A glutamate on one helix of the target lay at the centre of the site, met by arginine, isoleucine and aromatic side chains from the starting binder. The target was a putative pterin-4-alpha-carbinolamine dehydratase from Cystobacterineae, and the binder was a nanobody, numbered here sequentially along its chain. All structures and changes in binding were computed, with a model judging each variant's interface, and none was measured.

Target sequence: MAYDRTLLTPQELQSFLAAHPQWRHEGEMLRRTYEAPSFLAGIEFVRRLAQVAEAHDHHPDIDIRWRKVSLALSTHDAGGITFRDPKLAAEADRLFAEVGSSEGPKGA

Starting nanobody: QVKLEESGGGLVQAGGSLRLSCAASERRVIRFNKAWFRQAPGAEREFVAVISADDGSTYYADSVKGRFTISRDNAKVTVYLQMNNLKREDTAVYFCAVTLFLSGYRDEEYYIYWGQGTQVTVSS

Here is the predicted structure of the unmutated complex.
Amino acid sequence: MAYDRTLLTPQELQSFLAAHPQWRHEGEMLRRTYEAPSFLAGIEFVRRLAQVAEAHDHHPDIDIRWRKVSLALSTHDAGGITFRDPKLAAEADRLFAEVGSSEGPKGA
Amino acid sequence: QVKLEESGGGLVQAGGSLRLSCAASERRVIRFNKAWFRQAPGAEREFVAVISADDGSTYYADSVKGRFTISRDNAKVTVYLQMNNLKREDTAVYFCAVTLFLSGYRDEEYYIYWGQGTQVTVSS
């Protein structure tokens, strides 16, 4: 399904937020700030996230402030939060868990 | 409004088989992970099986592993549960339900749309 522009219903959005309490619905976007164990771990998280974003042709707003990486997600051409947004959010959470471990990236 | 409707329940002898179906009223449901839960009389509702919307991966409760198979047909917006080698403890009302996320797939609170259920009764 290329370009899934189907908006989430309010019930679906609330279900996502209830299951993912670190994410917020603000300014018509899904937002989360991650605190990485180091600046380089945060950069590696963003690098991996960028590959996923390119593969799905769906890109978050990314703000990096030292060890804090803030994401904001929406589907601009649909005018809101679509099924693509929480899917990317879930991938971001999975990727952060991989690089946010106590050891950080090795040899990357 | 998303509506899920289960069918295929009934009375079956132990060792027998049944196939449950759950048809969705709206195509948006193909984007959801699809699961079966069941509730025996006087018991809490429990997870049975789930199939991932993304890649078709399946996960099962230990009590049904090897006997039950979940599958889907996106063209018909339908999820199935093939139940083989049925046992008396499989007697329950079976519900289909859908969720956007697999991180809590065993937890019924992650499921947003639910069917009304279909009765499966396994006799000796």

That glutamate was the target's Glu12. From the binder's CDR1 loop, Arg28 formed a salt bridge with it and Phe32 packed against it, while Ile112 and Tyr113 reached it from CDR3. The binder's Leu100 and Phe101 lay against the target's Phe83 and Phe16, respectively, and Asp54 in CDR2 paired with the target's Lys87. Each mutant was made from the best design so far, called the template, and compared with it.

The first mutant carried Ile112His in CDR3, and predicted binding was far weaker. Isoleucine had packed along the target's Gln11, Glu12 and Ser15, whereas with histidine the model could not place the binder reliably. A polar ring may have been a poor substitute for a branched hydrocarbon against this helix.

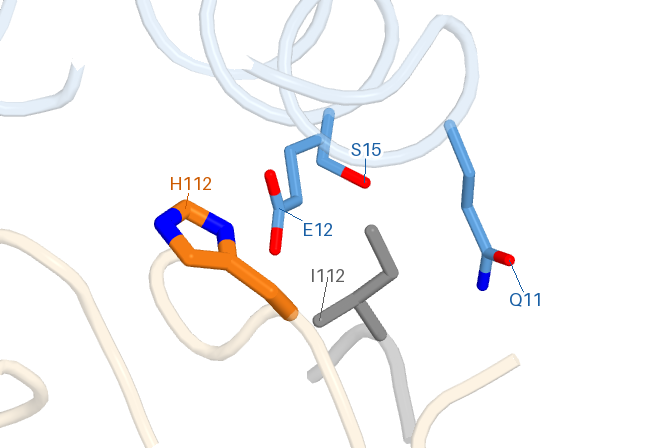
Ile112His beside the target's Gln11, Glu12 and Ser15, with the old side chain gray, the new one orange and target residues blue. Here and below, any dashes link polar atoms that lie close in one sampled model; the text counts only contacts that most of the models share.

Arg31His in CDR1 and Ser103Glu in CDR3 together gave a better predicted binder. Histidine replaced arginine's salt bridge to the target's Asp4 with a hydrogen bond and kept the packing on Phe83, though the bond to Thr6 went. Glutamate, longer than serine, hydrogen-bonded to the target's His20, previously only grazed. Neighbouring contacts also shifted, so neither edit could take sole credit. This mutant became the template.

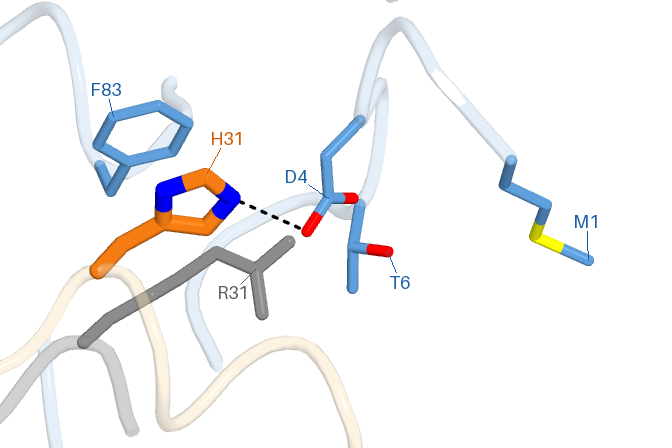
Arg31His with the target's Met1, Asp4, Thr6 and Phe83.

With Asp54Glu in CDR2 and Tyr110Leu in CDR3, predicted affinity fell. Glutamate packed on the target's Lys87 without the salt bridge, and still lay near the like-charged Glu91. Leucine only brushed the target's Ala19, where tyrosine had packed, and the binder's Glu103 lost its hydrogen bond. Either edit could have been responsible.

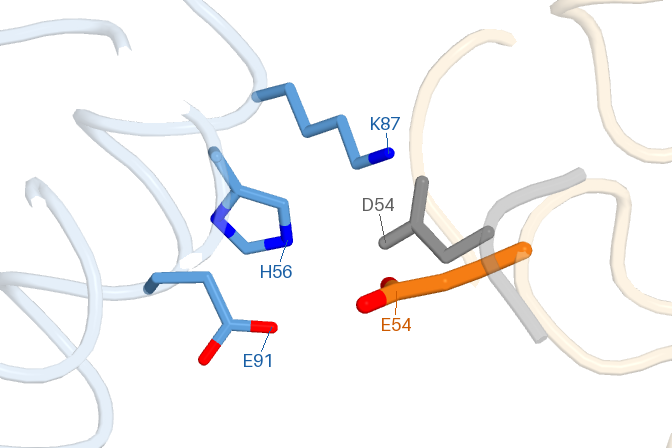
Asp54Glu with the target's His56, Lys87 and Glu91.

Asp54Phe, made alone, left the binder much less likely to bind, by the model. The ring packed on the target's His56 and Lys87 and removed the like-charge pairing with Glu91, but it could form no salt bridge. The charge pair was apparently worth more than the added packing.

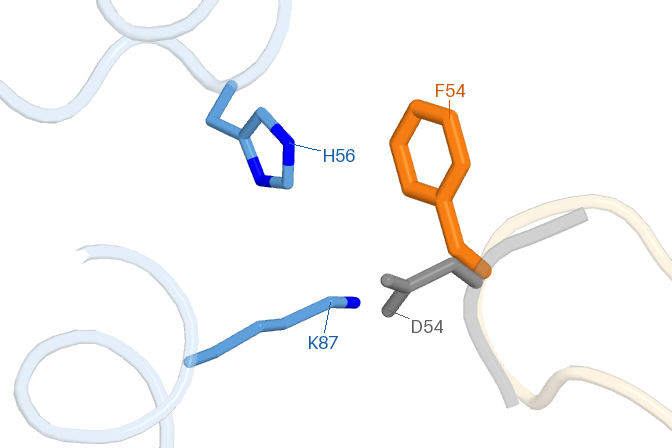
Asp54Phe with the target's His56 and Lys87.

Leu100Val shortened a CDR3 side chain, and the modelled interface deteriorated sharply. Leucine had reached the target's Leu8, while valine packed on Pro86 instead. Both are hydrophobic, so the loss probably reflected reach and shape.

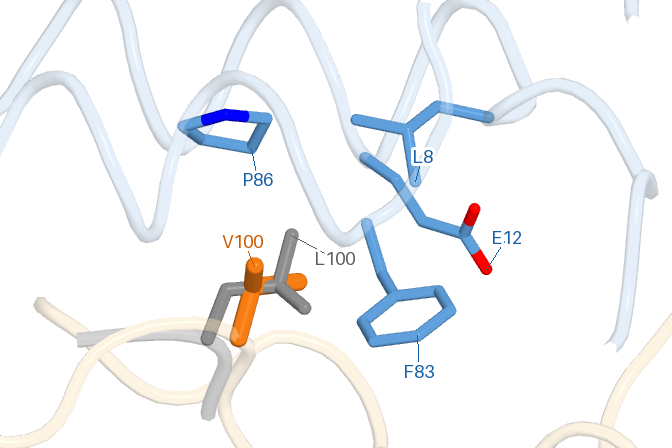
Leu100Val with the target's Leu8, Glu12, Phe83 and Pro86.

Asp54Glu returned alongside Tyr113Ile in CDR3, and predicted affinity fell steeply. The old residues had supplied the salt bridge to the target's Lys87 and a hydrogen bond to its Glu12, a bond that isoleucine's side chain cannot make. No dependable binding arrangement emerged, leaving the blame undivided.

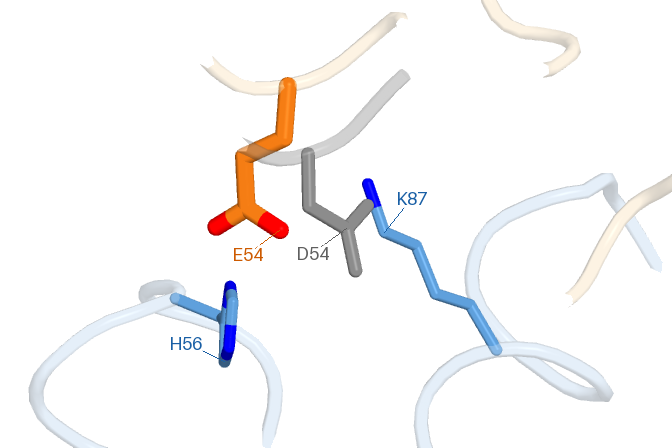
Asp54Glu with the target's His56 and Lys87.

Phe32Trp in CDR1, paired with Tyr113Gln, produced a much poorer predicted binder. Both original rings had packed on the target's Glu12. Enlarging one while removing the other may have disrupted that fit, but the mutant's placement was too uncertain to show how.

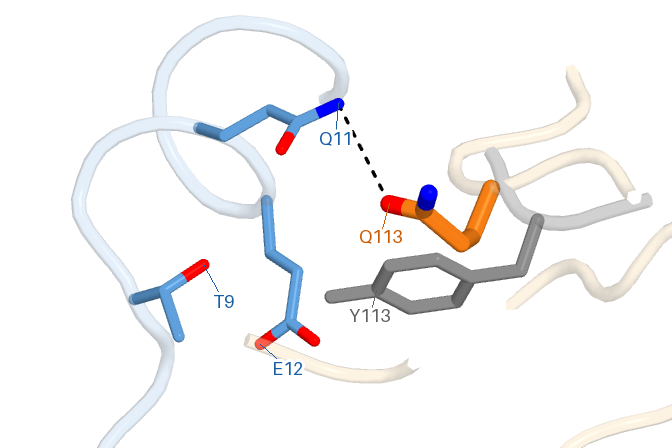
Tyr113Gln with the target's Thr9, Gln11 and Glu12.

After His31Tyr in CDR1, predicted binding was weaker. Tyrosine still packed on the target's Asp4 and Phe83, but the hydrogen bond to Asp4 disappeared. The smaller histidine ring probably held its donor in a better position for that carboxylate.

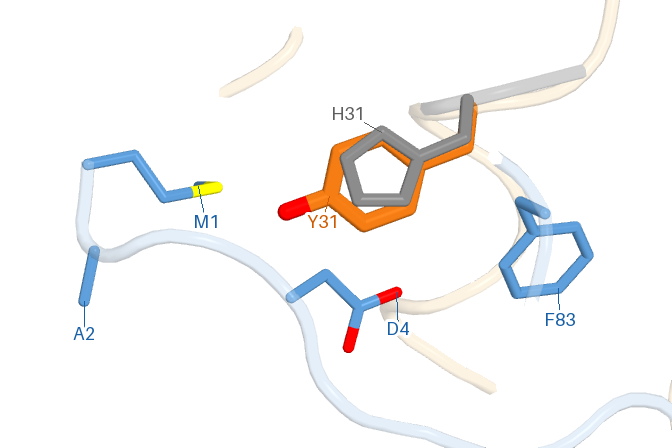
His31Tyr with the target's Met1, Ala2, Asp4 and Phe83.

Phe101Leu changed another CDR3 residue, and predicted affinity rose. Phenylalanine had packed on the target's Phe16, Ala19 and His20. Leucine kept Phe16 but otherwise lay against Lys87 and Ala90, suggesting that a flexible aliphatic chain fitted between these helices better than a flat ring. The edit joined the template.

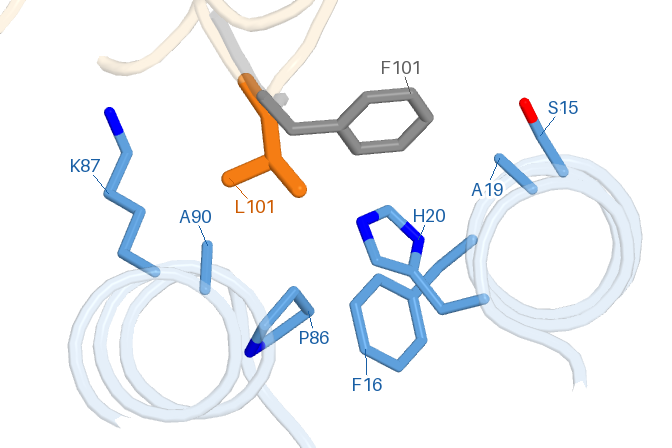
Phe101Leu with the target's Ser15, Phe16, Ala19, His20, Pro86, Lys87 and Ala90.

Tyr110Val in CDR3 left predicted binding essentially unchanged. Tyrosine's packing on the target's Ala19 vanished, and valine found no lasting partner. That contact therefore seemed dispensable, a reminder that touching the target need not mean contributing. The template kept its tyrosine.

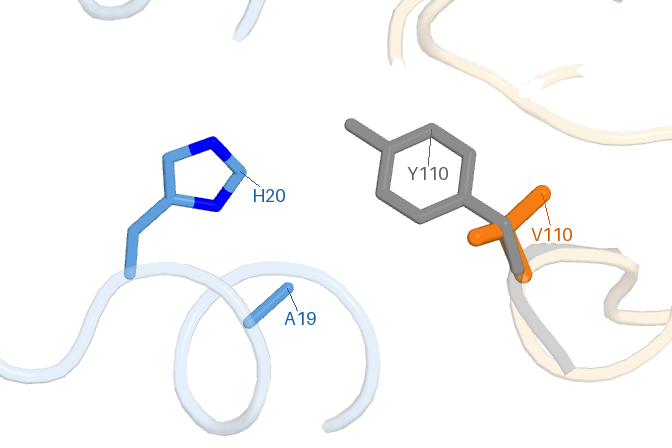
Tyr110Val with the target's Ala19 and His20.

With Glu103Leu in CDR3, the modelled interface deteriorated. Glutamate had hydrogen-bonded to the target's His20, whereas leucine made no persistent contact. This single edit suggested that the polar interaction was useful in its own right.

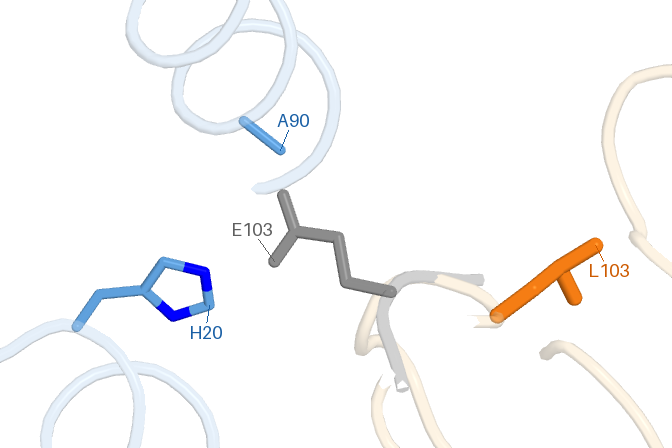
Glu103Leu with the target's His20 and Ala90.

Ile30Trp in CDR1 gave a poorer predicted binder. Isoleucine had only skimmed the target's Met1, and the larger tryptophan gained no stable contact. The binder's Arg28 and Phe32 shifted onto the target's Phe83, but these changes offered no clear explanation for the decline.

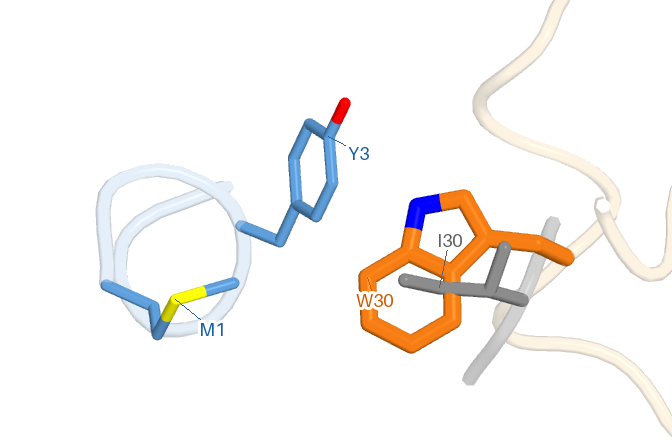
Ile30Trp with the target's Met1 and Tyr3.

Tyr113Gln, this time alone, made the nanobody less likely to bind, by the model. In this template, tyrosine hydrogen-bonded to the target's Thr9 and Glu12 and packed on Glu12. Glutamine merely brushed Gln11, on which the binder's Ile112 no longer packed. Being polar was apparently insufficient without the ring's reach and surface.

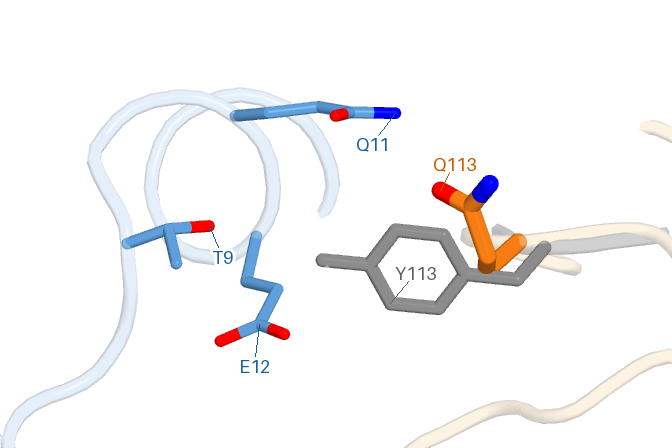
Tyr113Gln with the target's Thr9, Gln11 and Glu12.

Leu100Glu put a charge into CDR3, and predicted binding was much weaker. Leucine in this template packed on the target's Leu8, Phe83 and Pro86. Glutamate abandoned that hydrophobic patch and lay against the target's Glu12, probably adding repulsion to the cost of lost packing.

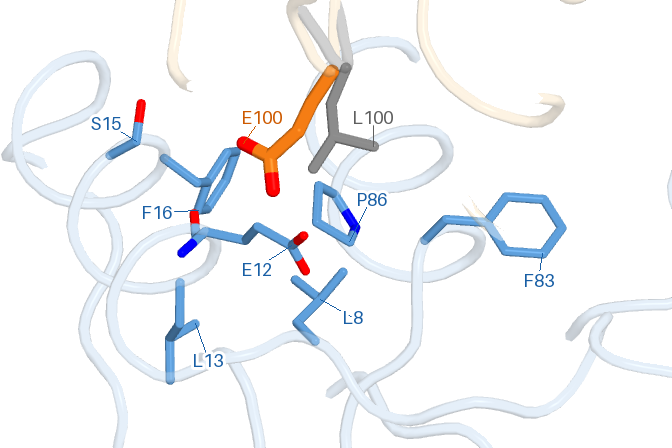
Leu100Glu with the target's Leu8, Glu12, Leu13, Ser15, Phe16, Phe83 and Pro86.

Leu101Ala and Tyr113Val shrank two CDR3 residues, and predicted affinity fell. Alanine scarcely reached the target's Phe16 and Ala90, where leucine had packed, and valine kept none of tyrosine's contacts with the target's Thr9 and Glu12. Both losses were plausible causes, and their shares could not be separated.

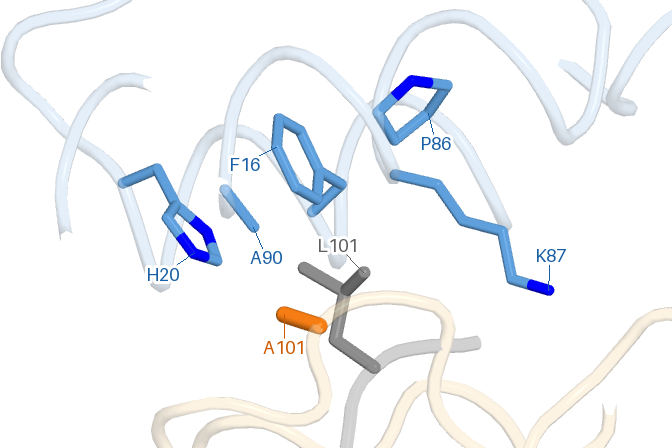
Leu101Ala with the target's Phe16, His20, Pro86, Lys87 and Ala90.

When His31Thr in CDR1 was combined with Asp54Val in CDR2, the modelled interface deteriorated greatly. Threonine packed on the target's Tyr3 and Phe83 but lost the hydrogen bond to Asp4 and a backbone bond to Lys87. Valine could not replace the salt bridge to that same lysine. Together, the edits seemed to loosen the polar attachments on this side.

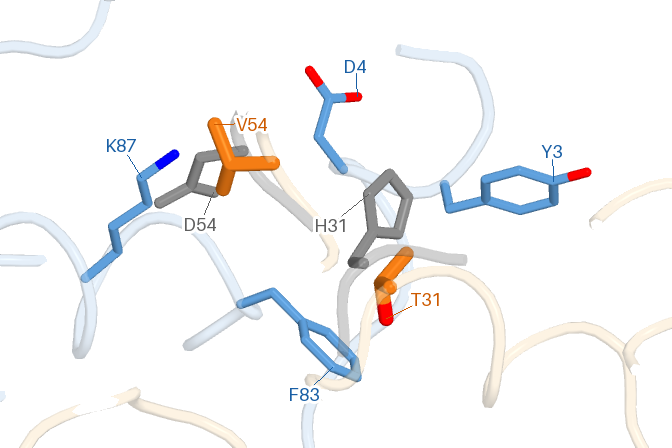
His31Thr and Asp54Val with the target's Tyr3, Asp4, Phe83 and Lys87.

Asp54Tyr with Tyr113Arg made binding far less likely, by the model. The edits removed the carboxylate facing the target's Lys87 and the ring against its Glu12. Arginine might in principle have paired with Glu12, but the model settled on no trustworthy complex, so neither edit could be judged alone.

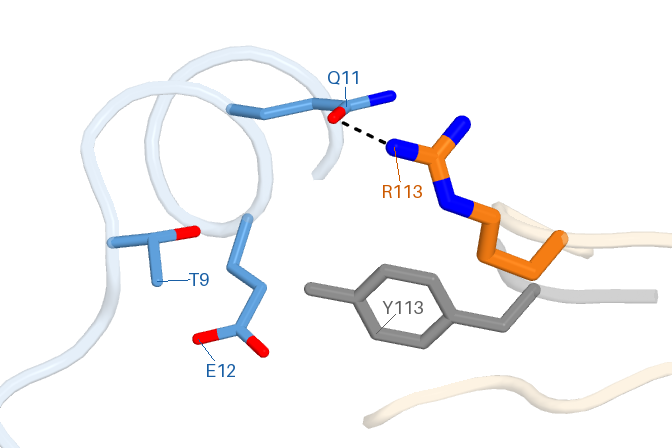
Tyr113Arg with the target's Thr9, Gln11 and Glu12.

For Tyr113Asn in CDR3, predicted binding was weaker. Asparagine made only glancing contact with the target's Glu12, without tyrosine's hydrogen bonds to it and Thr9. As with glutamine, a smaller amide seemed unable to stand in for the phenol ring.

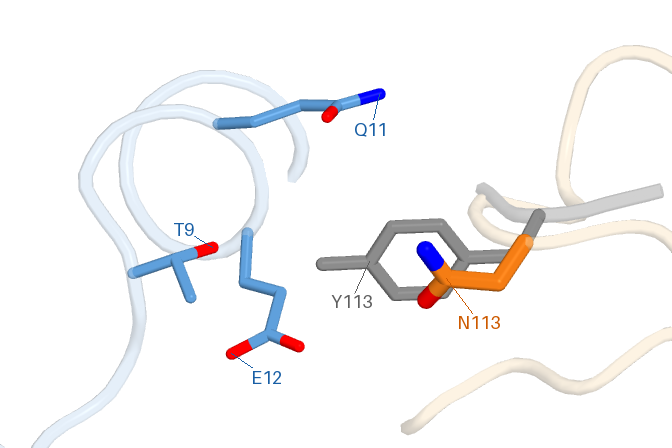
Tyr113Asn with the target's Thr9, Gln11 and Glu12.

Tyr110Ser was made in CDR3, and the modelled interface improved. Like valine, serine gave up the packing on the target's Ala19 and had no consistent partner, so the contacts did not explain the gain. A small polar residue may simply have suited the loop better. This edit was kept.

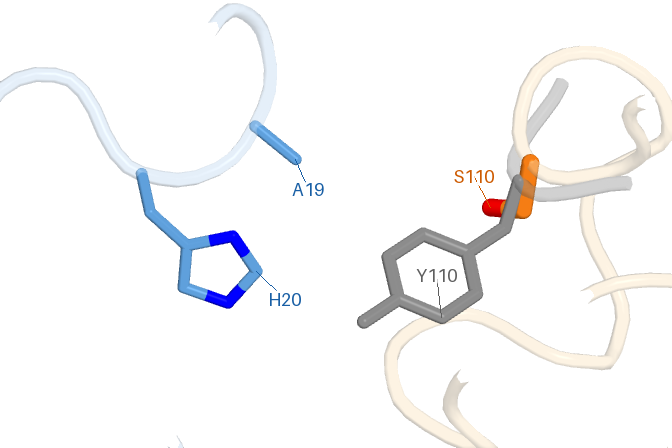
Tyr110Ser with the target's Ala19 and His20.

That mutant was the best design overall. It carried Arg31His, Phe101Leu, Ser103Glu and Tyr110Ser, had a confidently modelled interface, and was a far better predicted binder than the starting nanobody.

Final nanobody: QVKLEESGGGLVQAGGSLRLSCAASERRVIHFNKAWFRQAPGAEREFVAVISADDGSTYYADSVKGRFTISRDNAKVTVYLQMNNLKREDTAVYFCAVTLLLEGYRDEESYIYWGQGTQVTVSS

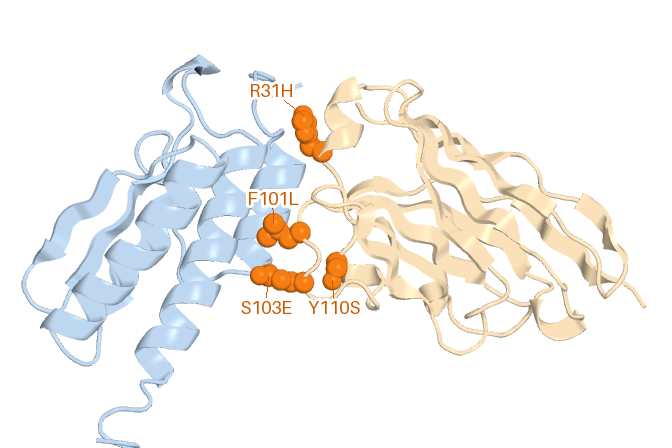
The whole final complex, with the target pale blue, the binder pale orange and side chains that differ from the start as orange spheres.

The predictions favored a hydrophobic centre with well-placed polar partners around it. In the binder, that meant leucine at 100 against the target's Leu8, Phe83 and Pro86, and leucine at 101 against Phe16, Lys87 and Ala90. Along the target's Glu12 helix, they favored the binder's Ile112 and Tyr113, with Arg28 and Phe32 also contacting the glutamate, though neither of those was tested alone. The preferred polar pairs joined the binder's His31, Asp54 and Glu103 to the target's Asp4, Lys87 and His20, respectively. Binder position 110 needed no target contact and did best as serine.

The predictions argued against shortening or charging the binder's Leu100, putting histidine at 112, replacing Tyr113, or adding a bulky ring at 30. They also disfavored giving up the salt bridge at 54 or the hydrogen bonds at 31 and 103, even where the replacement still packed against the target.